How do you get a small protein to hold on to a surface that is both greasy and charged? That was the problem posed by the STAS domain of glutaminase from Corynebacterium efficiens. Its helices offered phenylalanines, leucines and a methionine, with acids and arginines right beside them. Covering the hydrophobic groups meant coming close to charges that would otherwise be comfortable in water.

Here is the target: AVRAIEERGDTTVIQLQGAMNFSAAENFLFTVTDHDFTGEKVVLDISRVPMFRPMGRRLVKEGLRRIRDNGFKVAIYDPEDILPDFDFSDGTKSPQVDDPEEL

And here is the starting design, a helical minibinder of 70 residues: SATEAERARWRARLGGGENGRLFDVLASAQARLSERIDTALRDGSFSREEAEELVEEYLAVTDRIMRLLQ

Every structure and binding outcome that follows was predicted by computer, not measured.

At the outset, the binder's first helix lay against target F30 and D34, its second reached target F22, E26 and F30, and its third ran past target M55, R58 and R66. Each mutant was made from the best design so far, which I'll call the baseline, and was compared with it.

## Isoleucine at 10

The first mutation, W to I at position 10, left predicted binding about the same. In helix 1, the tryptophan had rested against target F30, T33 and D34 and hydrogen-bonded to that aspartate. Isoleucine made no lasting contact, but the binder also adopted a different pose, so this was no clean test of the tryptophan's worth. W10 stayed.

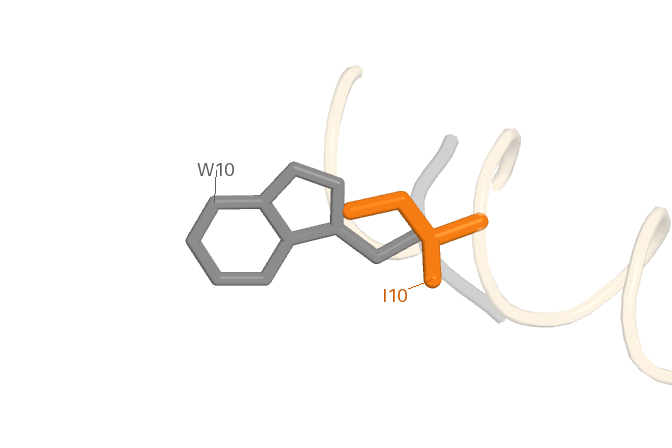
W to I at position 10, with the old binder laid onto the new pose and no target residue near enough to draw; close-ups show the old side chain in gray, the new in orange and any target residues in blue. These views use one predicted model apiece and draw its polar contacts as dashes; a bond that most other predictions lack is treated as absent in the text.

## Leucine at 51

In helix 3, A to L at position 51 made no appreciable difference in silico. Alanine had only grazed target M55, and leucine, in an altered pose, found no consistent partner. The baseline stood.

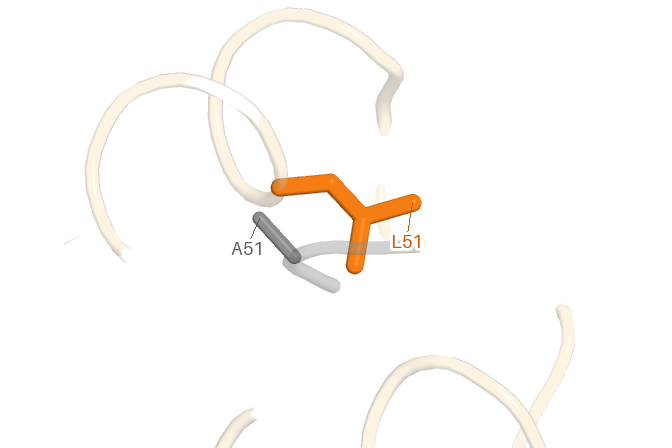
A to L at position 51, with no target residue near enough to draw.

## Histidine at 13

R to H at position 13 also came out level with the baseline. The helix 1 arginine had formed a salt bridge with target D34, whereas histidine held on to nothing. That bridge seemed dispensable, perhaps because binder R9 paired with the same aspartate. The mutation was not kept.

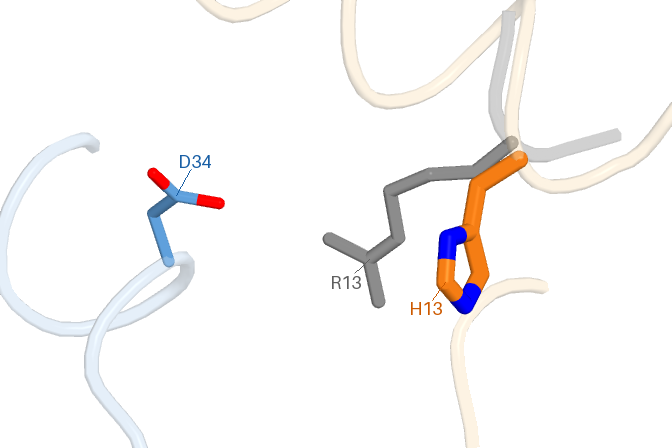
R to H at position 13, beside target D34.

## Tyrosine at 56

With E to Y at position 56, in helix 3, the modelled interface neither improved nor deteriorated. Glutamate had lain along target R58 and formed a salt bridge with it, while tyrosine merely brushed it. Elsewhere, binder E6 and D38 gained packing against target D34 and F22 respectively, and binder R7 lost its bridge to target E26. These changes may have cancelled out, and glutamate remained.

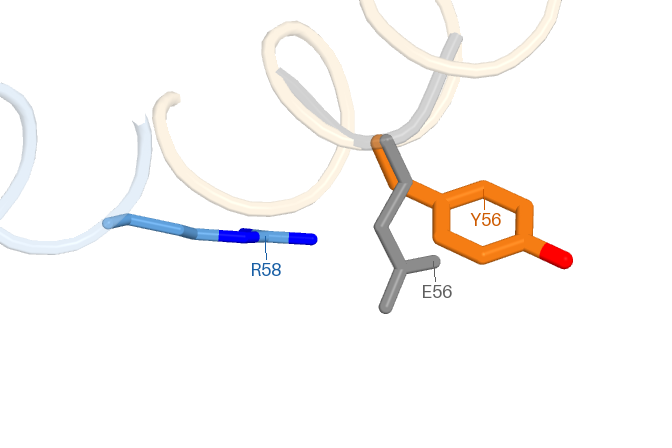
E to Y at position 56, beside target R58.

## Valine at 3

T to V at position 3 brought a predicted loss and was dropped. Near the start of helix 1, threonine had sat against target E26 and F30. Valine had no stable contact, and the pose changed. The two side chains are similar in size, so the hydroxyl may have suited this partly polar spot better than a methyl did.

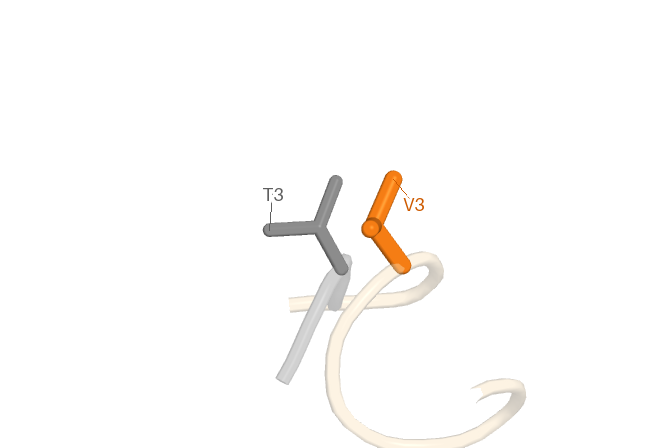
T to V at position 3, with the old binder laid onto the new pose and no target residue near enough to draw.

## Aspartate at 28

Predicted binding held steady after S to D at position 28, in helix 2. Neither side chain engaged the target. Contacts shifted elsewhere, including the loss of salt bridges from binder R7 to target E26 and from binder R13 to target D34, at no evident net cost. The starting design was still the baseline.

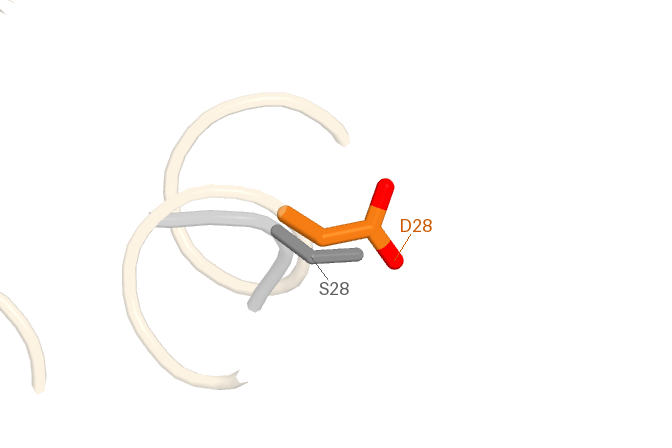
S to D at position 28, with no target residue near enough to draw.

## Aspartate at 56

The mutant with E to D at position 56 outperformed the baseline in silico and replaced it. Aspartate, shorter by one methylene, kept the salt bridge to target R58 while giving up glutamate's packing against it. The gain came even though binder D63 now sat near the like charge of target E62. One possible reading is that a less flexible side chain paid less to hold the same ion pair.

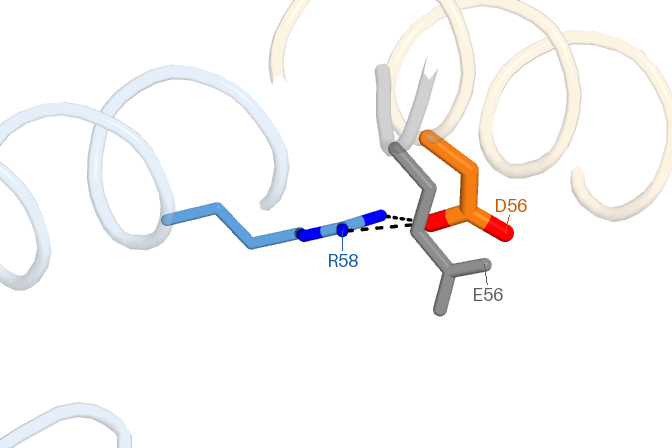
E to D at position 56, beside target R58.

## Leucine at 51, with D56

On this new baseline, A to L at position 51 gave no clear predicted change and was not retained. Leucine skimmed target M55 just as alanine had. Among the shifts farther away, binder D63 lost its salt bridge with target R66, while binder L59 gained a backbone hydrogen bond to that arginine.

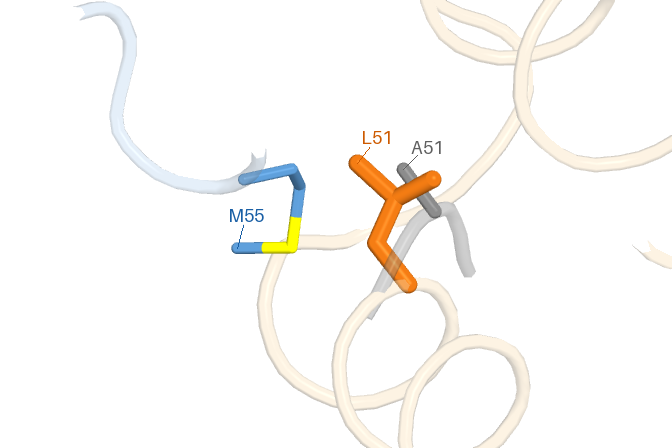
A to L at position 51, beside target M55.

## Glutamine at 56

After D to Q at position 56, predicted binding was far weaker. The salt bridge to target R58 disappeared, glutamine only just reached target R53, and the pose changed. It is tempting to blame the missing charge, but remember that tyrosine had replaced glutamate without a penalty. Aspartate's particular combination of reach and charge probably mattered, and tyrosine may have had compensation that glutamine lacked. D56 stayed.

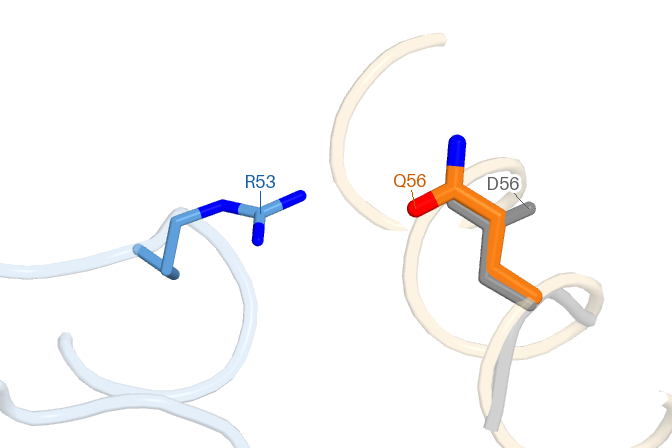
D to Q at position 56, near target R53, with the old binder laid onto the new pose.

## Histidine at 34

S to H at position 34, in helix 2, caused a large predicted loss. Serine had hydrogen-bonded to target E26. Histidine looked busier, pressing against target F22, S23 and E26 and hydrogen-bonding to the latter two, and further hydrogen bonds appeared elsewhere. But binder L41 came off target F22, and binder D63 lost its bridge to target R66. The ring may have been too bulky to let the helices settle, and serine was retained.

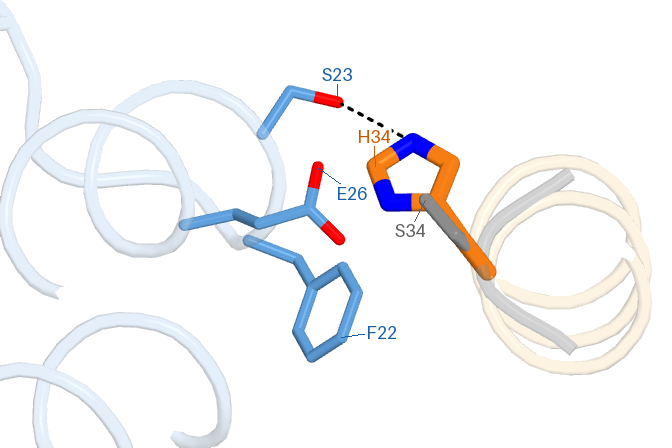
S to H at position 34, among target F22, S23 and E26.

## Histidine at 6

The modelled interface improved with E to H at position 6, in helix 1. Glutamate had leaned on target F30 while holding its negative charge close to target D34. Histidine kept the phenylalanine contact, and both packed against the aspartate and hydrogen-bonded to it. Binder W10 and R48 also gained packing, on target D34 and M55 respectively. The likely explanation is that a repulsion had become an attraction. This mutant, carrying H6 and D56, became the baseline.

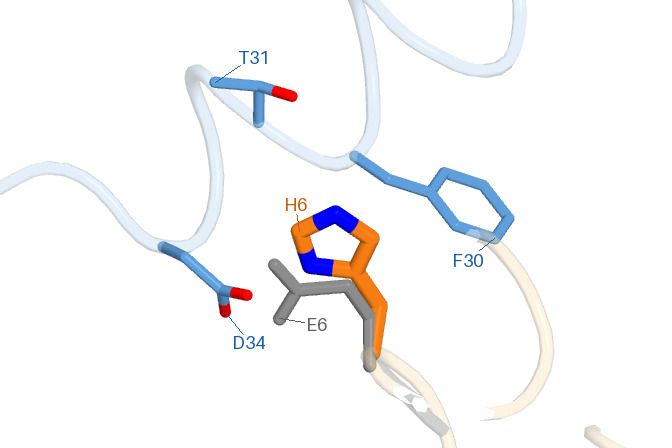
E to H at position 6, with target F30, T31 and D34.

## Leucine at 51, with H6 and D56

Here, A to L at position 51 yielded a slight predicted gain and was carried forward. Like alanine, leucine made only glancing contact with target M55, and binder L41 actually lost its contact with that methionine. The contacts did not explain the gain, and the same mutation had twice been neutral, so I would read little into it.

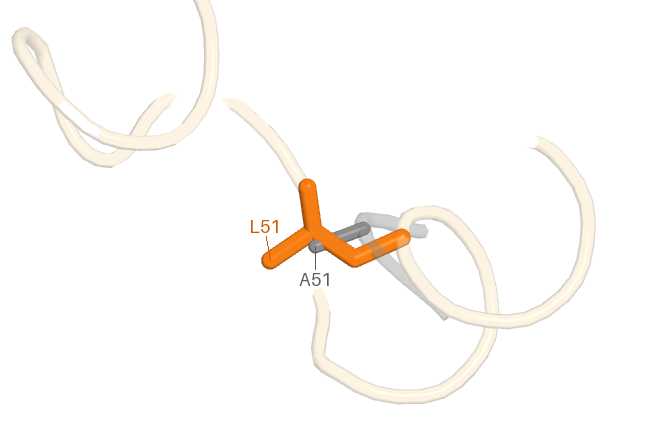
A to L at position 51, with no target residue close enough to appear.

## Aspartate at 10

With W to D at position 10, the modelled interface deteriorated sharply. Tryptophan's packing across target F30, T33 and D34 went, along with its hydrogen bond, and a carboxylate now faced target D34. Binder R9 lost its salt bridge to that residue as well. Since isoleucine had been tolerated, albeit on an earlier baseline and in another pose, charge repulsion probably contributed beyond the loss of the ring. W10 was kept.

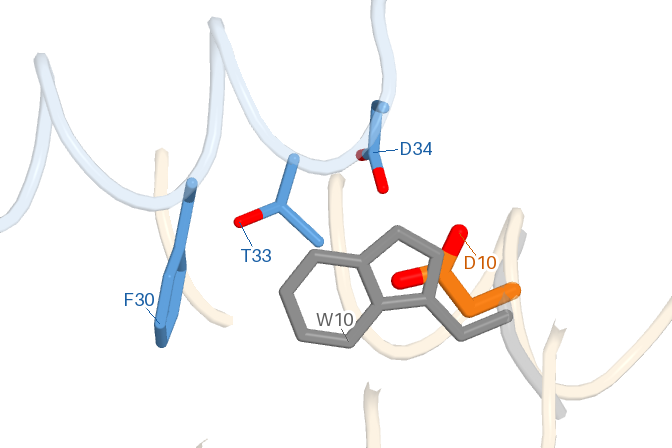
W to D at position 10, with target F30, T33 and D34.

## Glutamine at 55

The mutant with V to Q at position 55 underperformed in silico and was set aside. In helix 3, valine had nestled against target M55 and R58. Glutamine kept those contacts, reached target L59 and hydrogen-bonded to the backbone of target M55. Neighbouring binder residues gathered on that methionine, but binder L41 left target F22, and contacts with target P54 and T31 also went. Perhaps the new bond did not repay the cost of putting an amide in greasy surroundings.

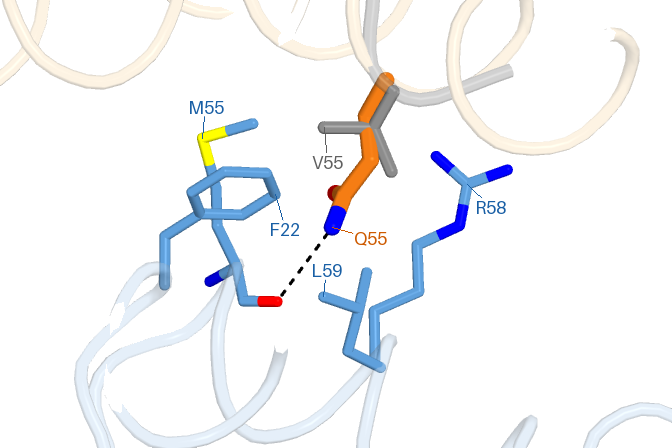
V to Q at position 55, among target F22, M55, R58 and L59.

## Methionine at 37

I to M at position 37, in helix 2, left predicted binding essentially unchanged. Isoleucine had touched target F22, and the longer methionine reached target M55 too. Other contacts came and went, with the bridge from binder D63 to target R66 among the losses. Either hydrophobic side chain seemed adequate, and isoleucine stayed.

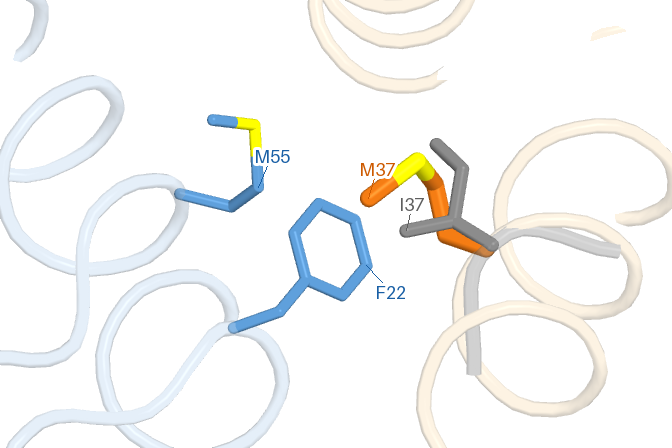
I to M at position 37, with target F22 and M55.

## Glutamine at 69

L to Q at position 69, at the end of helix 3, produced a slight predicted loss. Leucine had made faint contact with target T33, and glutamine made none that persisted. Binder H6 also parted from target T31, and binder E52 lost a salt bridge to target R58, so the small effect may have been indirect. The baseline kept its leucine.

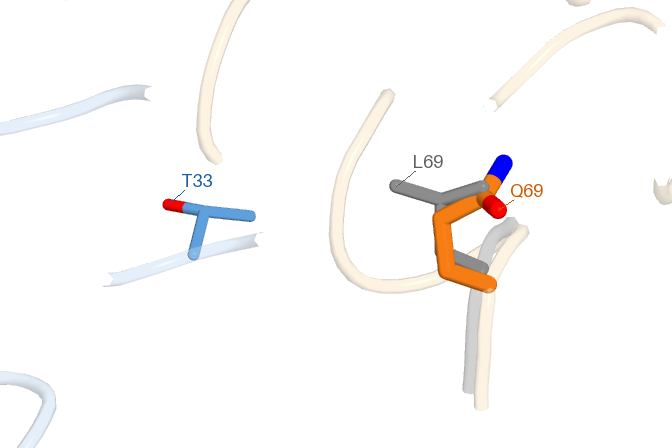
L to Q at position 69, near target T33.

## Asparagine at 13

R to N at position 13 was neutral in silico and was not adopted. By now the arginine hardly reached target D34, and asparagine had no regular partner. Binder R48 lost its packing on target P54 and M55, among other shifts. As with histidine, the result suggested that position 13 contributed little.

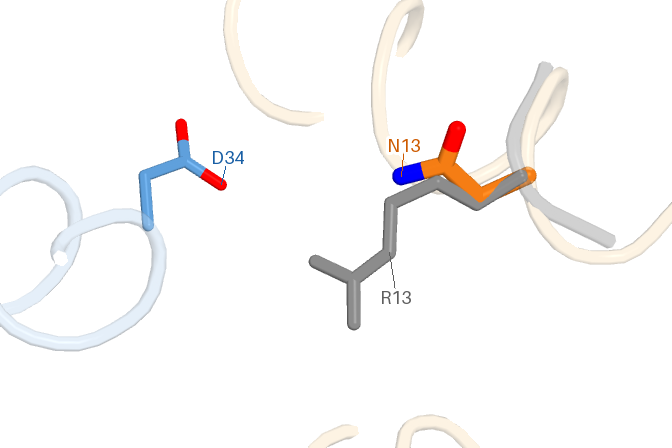
R to N at position 13, near target D34.

## Valine at 34

S to V at position 34 made predicted binding much weaker. Valine met target F22 but could not replace serine's hydrogen bond to target E26. Although binder R7 now bridged to that glutamate, binder Q30 came off target F30 and binder L41 off target F22. Histidine had disrupted that same leucine contact, which suggested that position 34 needed both small size and a hydrogen-bonding group. Serine remained.

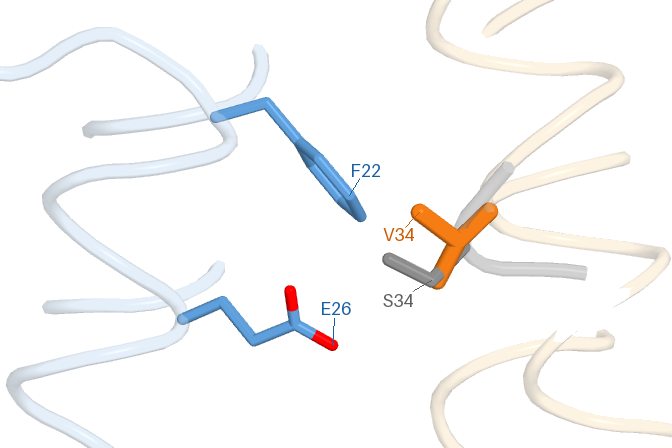
S to V at position 34, with target F22 and E26.

## What the predictions favored

The best design carried E to D at position 56, E to H at position 6 and A to L at position 51. It far outperformed the starting design in silico, and its interface was predicted with confidence.

Here is its sequence: SATEAHRARWRARLGGGENGRLFDVLASAQARLSERIDTALRDGSFSREELEELVDEYLAVTDRIMRLLQ

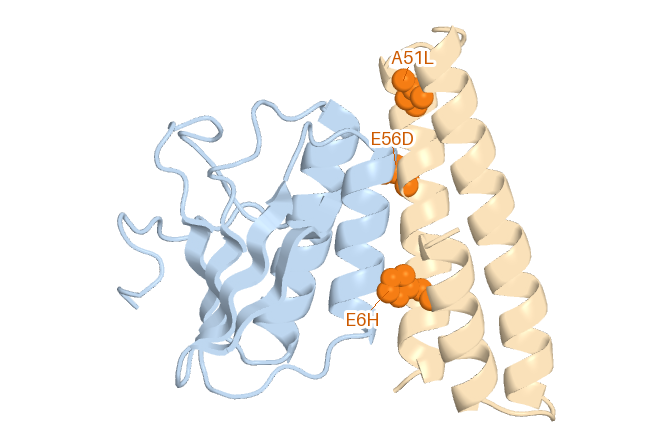
The whole final complex, with the target in pale blue, the binder in pale orange and the side chains that differ from the start as orange spheres.

So what did this target want from a binder? In the models, its hydrophobic groups were covered: target F22 by binder I37, L41 and Y58, target M55 by binder V55 and its neighbours, and target F30 by binder T3, H6, R7, W10 and Q30. The predictions favored valine over glutamine at binder position 55 and threonine over valine at 3. They accepted isoleucine or methionine at 37, and leaned only slightly, on one baseline, toward leucine at 51.

Around that packing, they favored a well-fitted partner for each charge: histidine at binder position 6 for target D34, a small serine at 34 for target E26, and a short aspartate at 56 for target R58. Binder R9, E52 and D63 supplied further salt bridges, though they, like binder L41 and Y58, were never mutated.

The things to avoid, by these predictions, were acids facing target D34 from binder positions 6 or 10, bulkier residues at 34, and glutamine at 55 or 56. Extra contacts did not guarantee stronger predicted binding, and a side chain seemed to do best when its size and polarity matched the patch in front of it.